# Reshaping a nanobody against a glyoxylase-like hydrolase

The surface we looked at was a patch of short strands and loops on a glyoxylase-like metal-dependent hydrolase of the beta-lactamase superfamily II. It mixed acidic, polar and hydrophobic side chains with exposed backbone, and our binder, a nanobody, covered it with all three CDR loops.

The target: MLFRQYLLTNPIAASYLLGCGSLSQGVVVDPLEDEVDIYIEEAKKLGMNIVYVIDTHLHADHVSGAKKLVEKTGAQYILHQSADTSYDFTPVQDGDELMAGNTKLTFLHTPGHTPEHISVVVTDTTRGDQPWFVLTGHTLMVGDAGRTELASSIEEGAKDLFESLKKLTSLEDHIEVYPGAFSGSVCGRKLSGKPSSTIGFEKRFNHALQIGNKEEFIDYMTKDVPPRPDNFKEIRKKNQGKL

The starting nanobody: QVQLQESGGGLVQAGGSLRLSCAASGNISRRNLYGWYRQAPGKERELVASILFPRFTYYADSVKGRFTISRDNAKNTVYLQMNSLKPEDTAVYYCAAAIIERLTPDVLPNAEYDYWGQGTQVTVSS

Predicted starting complex, target first:
Amino acid sequence: MLFRQYLLTNPIAASYLLGCGSLSQGVVVDPLEDEVDIYIEEAKKLGMNIVYVIDTHLHADHVSGAKKLVEKTGAQYILHQSADTSYDFTPVQDGDELMAGNTKLTFLHTPGHTPEHISVVVTDTTRGDQPWFVLTGHTLMVGDAGRTELASSIEEGAKDLFESLKKLTSLEDHIEVYPGAFSGSVCGRKLSGKPSSTIGFEKRFNHALQIGNKEEFIDYMTKDVPPRPDNFKEIRKKNQGKL
Amino acid sequence: QVQLQESGGGLVQAGGSLRLSCAASGNISRRNLYGWYRQAPGKERELVASILFPRFTYYADSVKGRFTISRDNAKNTVYLQMNSLKPEDTAVYYCAAAIIERLTPDVLPNAEYDYWGQGTQVTVSS
């Protein structure tokens, strides 16, 4: 399996290029608009055709690179079937599986940050039939969980997030966690500067995962909320194709 | 409860082209799997091509490179473009549909279809 993590600091975001070199099929997850040529150039160097572009959710903190990538590559654009957009996309739902060569993608519906949020479980079928890592977007992040007030009501988002985190922590402990954001005085209270973890480590040391009572979790997520980005509604509308 | 209506069948000379259409109505979903089957006299019905999403397709080996399946979600219509036709392509062609509850890697070649059209005759003369 080929895997690249791209870390941007303005805005703070993580994007991913991964796939199967032997069958020349690549996937880009959470692309940024200004980084599109980087994904295309690296995929070319690695001998991959980009066949899937996935957004874990309709972002409010940056303009997605998905439109430009699809136009340049002809890849299928993947969103959760509930995504509210003006354009066509490949709709997935909880438990769906797709292949990029020998790379298996399993989609989990993990709402909370947004109602259409998905996490992507990745299995390298050349190594085994067990999941290796999960791209968690803004649901489970290293050291904390995603904020819930940007695209949902803050309380309803927190209810959904509680259940979504239970779904993610039911994955085996060895499974690596790759988030959509990292190190952020603006994104959470305890987000780590290390841009990856494991399910097992987060279960032990991520405070958001240690709150077993749903009402206590909702209280935790709805207090001390960071300031909203100034243009988050406009960015989300642009990513929906409604501007 | 999907209803399927095929059209576009007929008589064509070997080497010619034909385009089949399948109009779908009723309980339509972007997650409907569509397939084209064919049955020649005295033969078992065989899957020719299937499509779930615009670029998520399967083709039988006997038609790869000659046939193209496509769908227009706005018109709820599935097409089979048949090029370089041979006399052995002579058959009744059926449109079929299934509603996919969960997508798996093997769904395209292995799905069971619940809804069937009436069929359209394709005859390829030598």
């Amino acid at each position: 399996m080929l895997f690249r993590q791209y870390l941007l600091t303005n805005p703070i975001a993580a994007s991913y290029l991964l796939g199967c070199g032997s069958l020349s099929q690549g996937v880009v997850v959470d692309p940024l608009e200004d980084e599109v040529d980087i994904y295309i150039e690296e995929a070319k160097k690695l001998g991959m055709n980009i066949v899937y572009v996935i957004d874990t959710h309709l972002h409010a903190d940056h303009v997605s690179g998905a439109k430009k990538l699809v136009e340049k590559t002809g890849a299928q654009y993947i969103l959760h079937q509930s995504a509210d957009t003006s354009y066509d996309f490949t709709p997935v739902q909880d438990g769906d599986e797709l292949m990029a060569g020998n790379t298996k993608l399993t989609f989990l519906h993990t709402p909370g940050h947004t109602p259409e949020h998905i996490s992507v479980v990745v299995t390298d079928t050349t190594r085994g039939d067990q999941p290796w890592f999960v791209l968690t977007g803004h649901t489970l992040m290293v050291g904390d969980a995603g904020r819930t007030e940007l695209a949902s009501s803050i309380e309803e988002g927190a209810k959904d997030l509680f259940e979504s985190l239970k779904k993610l922590t039911s994955l085996e402990d060895h499974i690596e966690v790759y988030p959509g954001a990292f190190s952020g005085s603006v994104c959470g209270r305890k987000l780590s500067g290390k841009p990856s973890s494991t399910i097992g480590f987060e279960k032990r040391f991520n405070h958001a995962l240690q709150i077993g009572n749903k009402e206590e979790f909702i209280d935790y997520m709805t207090k001390d909320v960071p300031p909203r980005p100034d243009n988050f509604k406009e960015i989300r509308k642009k990513n929906q194709g409604k501007l | 409860q999907v209803q399927l209506q095929e059209s576009g069948g007929g008589l064509v000379q070997a080497g010619g082209s034909l385009r089949l259409s399948c109009a779908a109505s009723g309980n339509i979903s972007r997650r409907n799997l569509y397939g084209w089957y064919r049955q020649a006299p005295g033969k078992e019905r065989e899957l020719v091509a299937s499509i779930l999403f615009p670029r998520f397709t399967y083709y039988a080996d006997s038609v790869k490179g000659r046939f193209t399946i496509s769908r227009d979600n706005a018109k709820n219509t599935v097409y089979l473009q048949m090029n370089s036709l041979k006399p052995e392509d002579t058959a009744v062609y059926y449109c079929a549909a299934a509603i996919i509850e969960r997508l798996t890697p093997d769904v395209l070649p292995n799905a069971e279809y619940d809804y069937w059209g009436q069929g359209t005759q394709v005859t390829v003369s030598s």

Every structure and outcome here was computed, with effects judged by comparing predicted interfaces, and nothing was measured. Residues are numbered sequentially along each chain, without an antibody scheme. Each design was built on the best so far, which we called the reference, and compared with it.

## p.Phe53Ser

We began with p.Phe53Ser in the binder's CDR2, where phenylalanine lay against the target's Thr90 and Pro91. With this replacement, the binder was predicted to bind far better, and the design became the reference.

Serine kept touching Thr90 and hydrogen-bonded to it, while the binder's Arg30 gained hydrogen bonds to the target's Thr85 and Tyr87. A small hydroxyl probably suited the threonine and let the neighbouring loop settle.

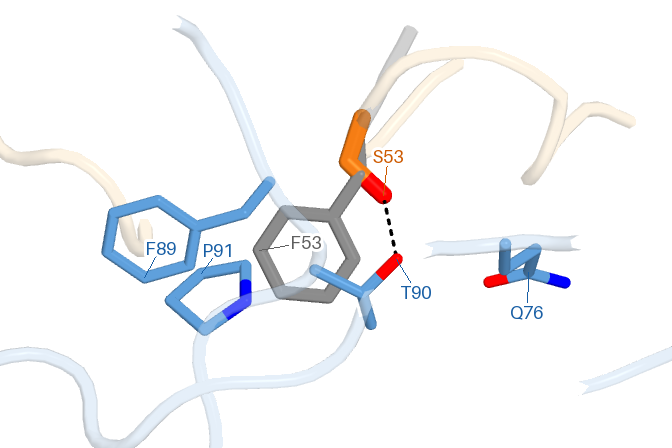
Here p.Phe53Ser is shown by the target's Thr90 and Pro91 (blue), with the old side chain (gray) laid onto the pose of the new one (orange). Only one of the repeated predictions is pictured each time, with dashes for its possible hydrogen bonds; only those that persist from model to model count as bonds in the text.

## p.Arg55Trp

Nearby, p.Arg55Trp replaced an arginine that touched the target's Gly74 and hydrogen-bonded to its backbone. The change seemed to hurt predicted binding, so the reference stood.

Tryptophan reached the target's Val70, Gln76, Asp88 and Phe89 and bonded to the Ala75 backbone. But the binder's Asn73 lost Asp88, and its Arg30 lost Tyr87. The large ring may have made its contacts at its neighbours' expense.

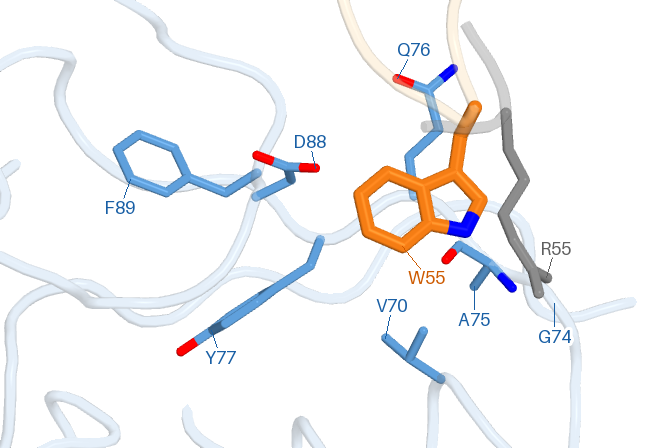
This view shows p.Arg55Trp among the target's Val70, Gly74, Ala75, Gln76, Asp88 and Phe89.

## p.Arg30Phe

In CDR1, we came to p.Arg30Phe. This arginine hydrogen-bonded to the target's Thr85 and Tyr87 and rested on Phe89 and Pro91. The replacement was predicted to be highly detrimental, and we dropped it.

No reliable binding position emerged. Phenylalanine has no side-chain donors, so the lost hydrogen bonds were a plausible cause.

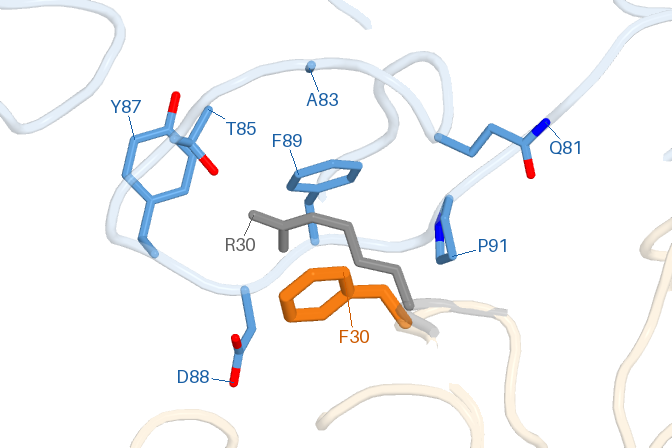
Laid onto the earlier pose, p.Arg30Phe appears near the target's Thr85, Tyr87, Phe89 and Pro91.

## p.Arg31Ile, p.Leu52Ile and p.Ser53Arg

This design combined p.Arg31Ile, p.Leu52Ile and p.Ser53Arg. The binder's Arg31 formed a salt bridge with the target's Asp96, bonded to the Pro91 backbone and touched Gln81 and Gln93. Its Leu52 leaned on Pro91, and its Ser53 bonded to Thr90. Under these replacements the modelled interface became far weaker, and none was kept.

The nanobody could not be placed with confidence. Losing the salt bridge or crowding Thr90 might explain that, but we could not divide the blame.

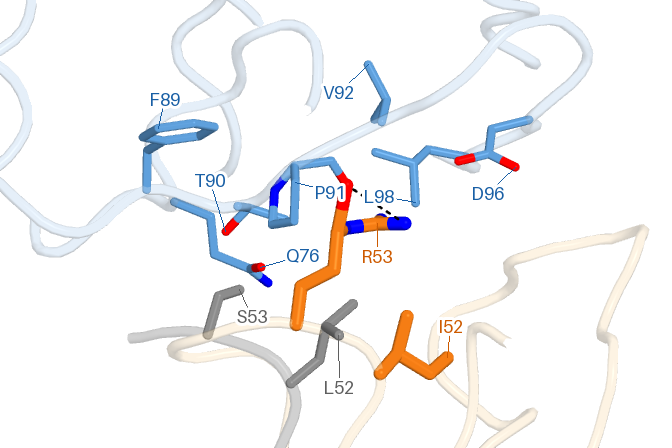
The replacements p.Ser53Arg and p.Leu52Ile are drawn with the target's Thr90, Pro91 and Val92.

## p.Ser53Thr, p.Arg55Ala and p.Phe56Trp

Within CDR2, p.Ser53Thr, p.Arg55Ala and p.Phe56Trp came together. Serine had bonded to the target's Thr90, arginine to Gly74, and phenylalanine had covered Gln76, Thr90 and Leu98. With all three made, the binder was expected to bind far worse, and the reference stayed.

Tryptophan kept phenylalanine's partners, but threonine and alanine only grazed the target. The binder's Leu52 and Asn73 also lost contacts. The loop apparently sat less snugly, though no single replacement could be held responsible.

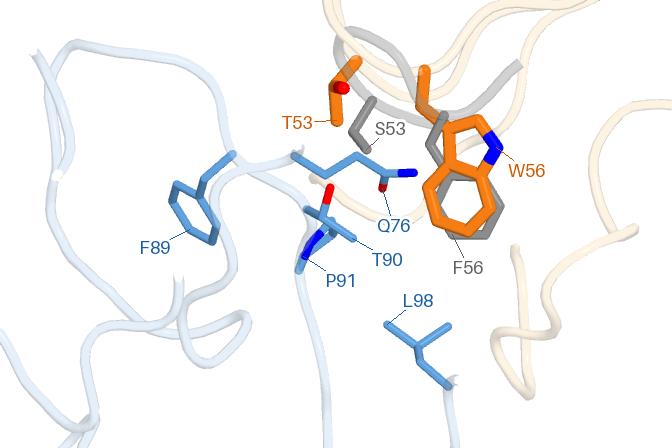
The target's Gln76, Thr90, Pro91 and Leu98 accompany p.Phe56Trp and p.Ser53Thr.

## p.Leu103Ile

In CDR3, p.Leu103Ile altered a leucine that lay on the target's Asp96 and Leu98, its backbone hydrogen-bonded to Asp96 and Glu97. The change seemed to help predicted binding, and it entered the reference.

Isoleucine preserved those interactions and added the target's Val92, although the binder's Leu52 left Pro91. Branching close to the backbone favours an extended strand, and it may also have fitted this hydrophobic spot better.

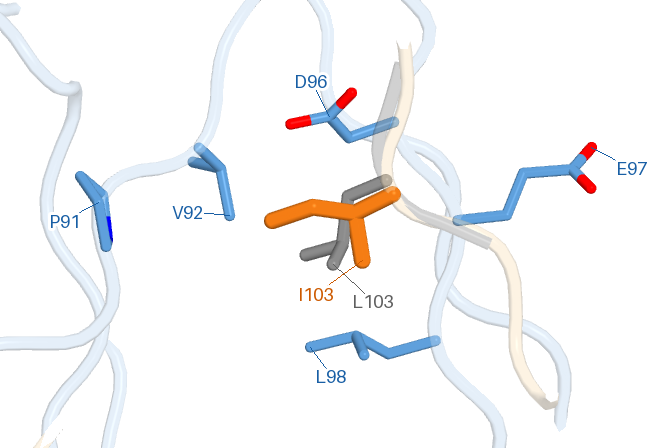
Here p.Leu103Ile sits beside the target's Val92, Asp96, Glu97 and Leu98.

## p.Arg31Leu

Back in CDR1, p.Arg31Leu changed only the arginine that paired with the target's Asp96 and bonded to the Pro91 backbone. It was predicted to be severely detrimental and was set aside.

The complex had no dependable arrangement. Leucine offers neither charge nor side-chain donors, which suggested that arginine's polar tip helped anchor the binder.

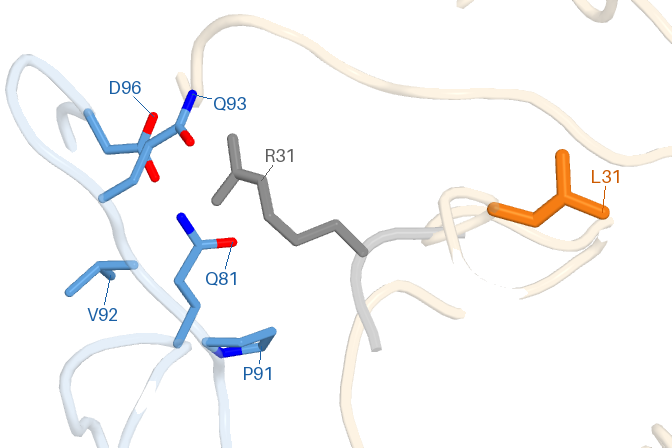
On the earlier pose, p.Arg31Leu is shown with the target's Gln81, Pro91, Gln93 and Asp96.

## p.Arg55Tyr

With p.Arg55Tyr, we replaced an arginine that by now merely rested on the target's Gly74. The computed interface became neither clearly stronger nor weaker, so arginine stayed.

Tyrosine touched the target's Val70, Gly74 and Ala75, and the binder's framework Arg71 gained a salt bridge with Asp88. The contacts did not explain why these additions brought no gain.

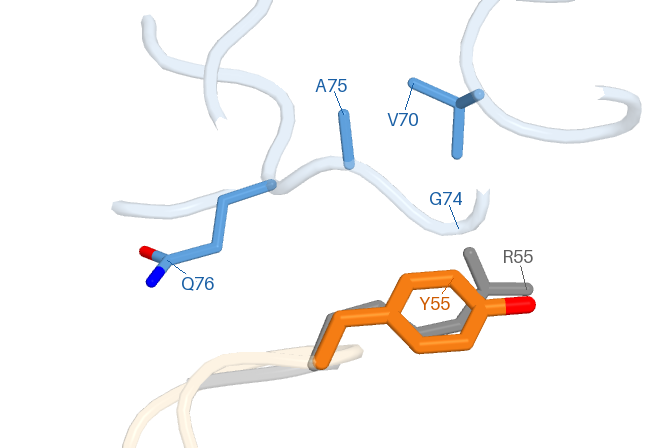
This close-up places p.Arg55Tyr by the target's Val70, Gly74, Ala75 and Gln76.

## p.Arg31His, p.Pro54Thr and p.Phe56Leu

Next came p.Arg31His, p.Pro54Thr and p.Phe56Leu. Arginine had paired with the target's Asp96, proline had touched Asp88, and phenylalanine had spanned Gln76, Thr90 and Leu98. With these made, the binder was predicted to bind far worse, and we kept the reference.

The binding position was again uncertain. Histidine, shorter and mostly uncharged, was probably a poor stand-in for arginine, but either CDR2 replacement could have contributed.

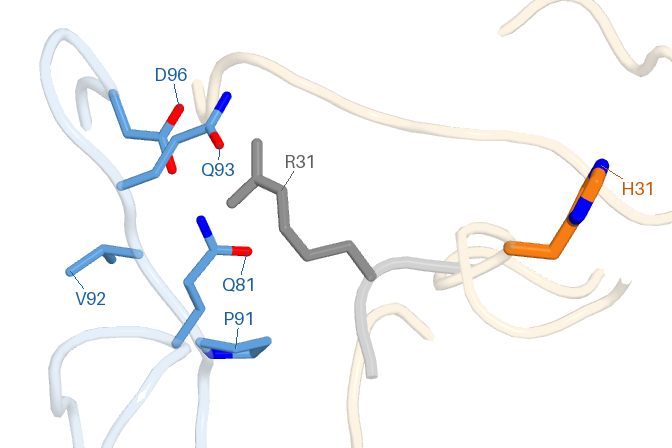
Overlaid on the earlier pose, p.Arg31His appears with the target's Gln81, Pro91, Gln93 and Asp96.

## p.Arg55Lys

The replacement p.Arg55Lys exchanged the arginine on the target's Gly74 for another positive residue. It seemed to do little to predicted binding and was not adopted.

Lysine only brushed the target's Gly74, Ala75 and Gln76. Arginine had apparently contributed little here.

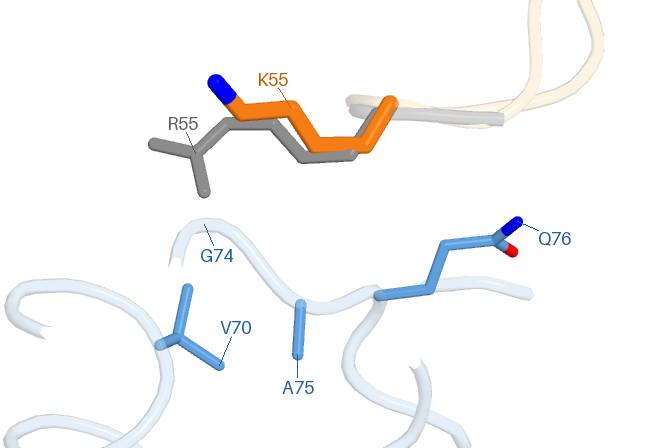
The target's Val70, Gly74, Ala75 and Gln76 are drawn around p.Arg55Lys.

## p.Ser53Leu

We turned to p.Ser53Leu, at the serine hydrogen-bonded to the target's Thr90. It was predicted to be strongly detrimental, so serine remained.

Leucine touched Thr90 and Pro91, much as the original phenylalanine had, without the hydrogen bond. The binder's Arg30 gained a bond to the target's Phe89 backbone, but its Arg31 and Pro54 lost packing contacts. Hydrophobic bulk here probably displaced the neighbours.

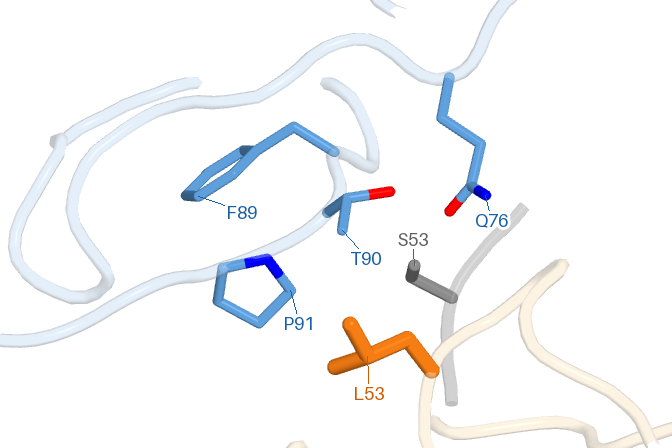
Here p.Ser53Leu is seen with the target's Gln76, Phe89, Thr90 and Pro91.

## p.Phe56Asn

In p.Phe56Asn, an amide replaced the ring lying across the target's Gln76, Thr90 and Leu98. The modelled interface became far weaker, and we retained phenylalanine.

Asparagine hydrogen-bonded to Gln76 but gave up Thr90 and Leu98, and the binder's Ile103 lost Leu98 too. The new bond seemingly could not repay the loss of a hydrophobic cluster.

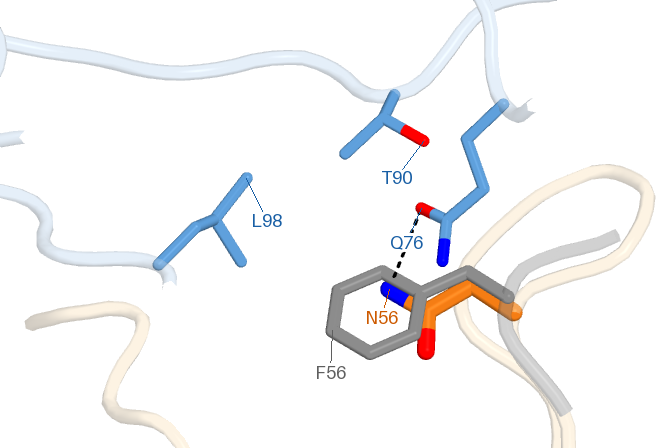
This view shows p.Phe56Asn with the target's Gln76, Thr90 and Leu98.

## p.Ile103Tyr

Then p.Ile103Tyr replaced the isoleucine nestled against the target's Val92, Asp96 and Leu98. With tyrosine, the binder was expected to bind far worse, and the reference held.

No trustworthy complex was found. The ring was probably too large for a spot that had accepted leucine and isoleucine, and may have disturbed the backbone pairing.

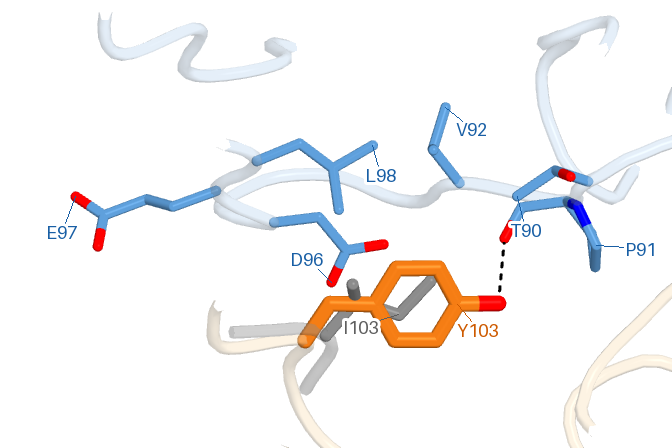
The target's Val92, Asp96, Glu97 and Leu98 are shown beside p.Ile103Tyr.

## p.Asn32Ile, p.Arg55His and p.Thr104Leu

This design joined p.Asn32Ile, p.Arg55His and p.Thr104Leu. Asparagine had no consistent target contact, arginine rested on the target's Gly74, and threonine skimmed Glu97. Together the changes seemed to help predicted binding, and all entered the reference.

Histidine lay along the target's Gly74, Ala75 and Gln76, leucine settled on Glu97, and isoleucine still had no steady partner. The binder's Arg30 gained bonds to the target's backbone at Gln81 and Ala83. Closer packing may have helped, but no replacement could claim the credit alone.

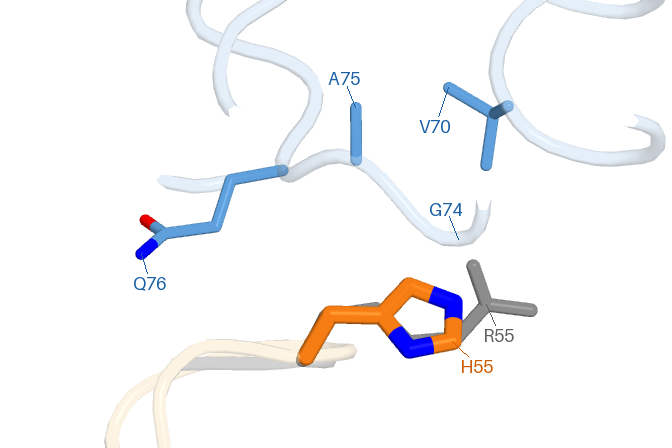
Here p.Arg55His is drawn by the target's Val70, Gly74, Ala75 and Gln76.

## p.His55Trp

With p.His55Trp, we enlarged the ring lying on the target's Gly74, Ala75 and Gln76. The replacement was predicted to be detrimental, and histidine stayed.

Tryptophan again reached the target's Val70, Asp88 and Phe89, and again the binder's Asn73 lost Asp88. The binder's Phe56 also left Thr90. The repetition suggested that this ring crowded its neighbours.

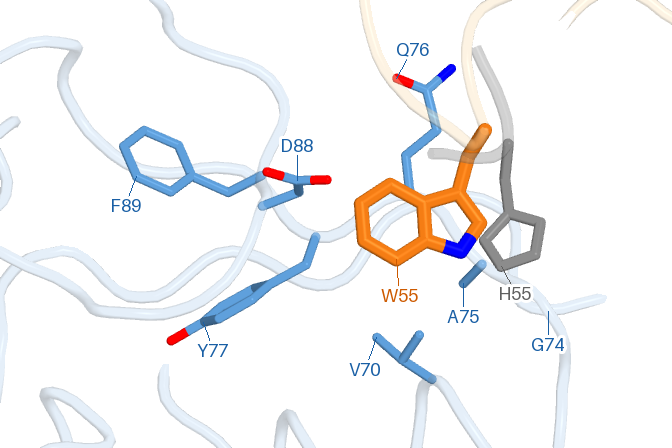
This close-up shows p.His55Trp among the target's Val70, Ala75, Gln76, Asp88 and Phe89.

## What the predictions favoured

The best design carried p.Asn32Ile, p.Phe53Ser, p.Arg55His, p.Leu103Ile and p.Thr104Leu. Its interface was confidently modelled, and it was predicted to bind far better than the start.

Its sequence: QVQLQESGGGLVQAGGSLRLSCAASGNISRRILYGWYRQAPGKERELVASILSPHFTYYADSVKGRFTISRDNAKNTVYLQMNSLKPEDTAVYYCAAAIIERILPDVLPNAEYDYWGQGTQVTVSS

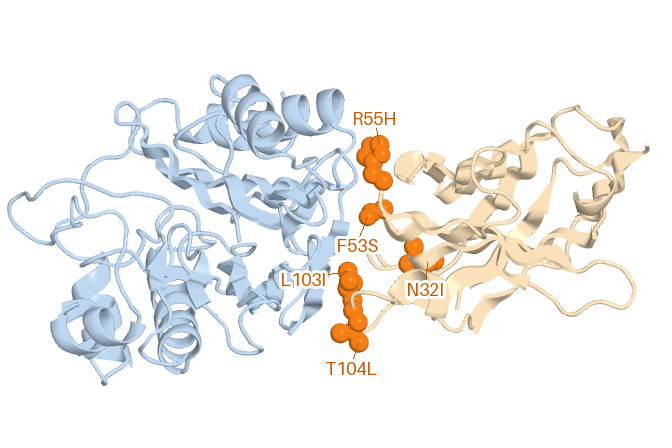
The whole complex is shown with the target in pale blue, the binder in pale orange and the side chains that differ from the start as orange spheres.

So what did this target want? The predictions favoured arginines at binder positions 30 and 31, the first bonding to the target's loop backbone and the second pairing with Asp96. They favoured a small serine at 53 to bond with the target's Thr90, and phenylalanine at 56 to cover Leu98. At 103 they preferred isoleucine, against the target's Val92 and Leu98, within a CDR3 whose backbone bonded to the target's strand. Binder position 55 was more forgiving, accepting arginine, lysine, tyrosine or histidine.

The things to avoid were hydrophobic replacements for the CDR1 arginines at 30 and 31, bulk at 53, tryptophan at 55, a small polar residue at 56 and a large ring at 103. In these models, a side chain's extra contacts counted for little when they cost its neighbours theirs.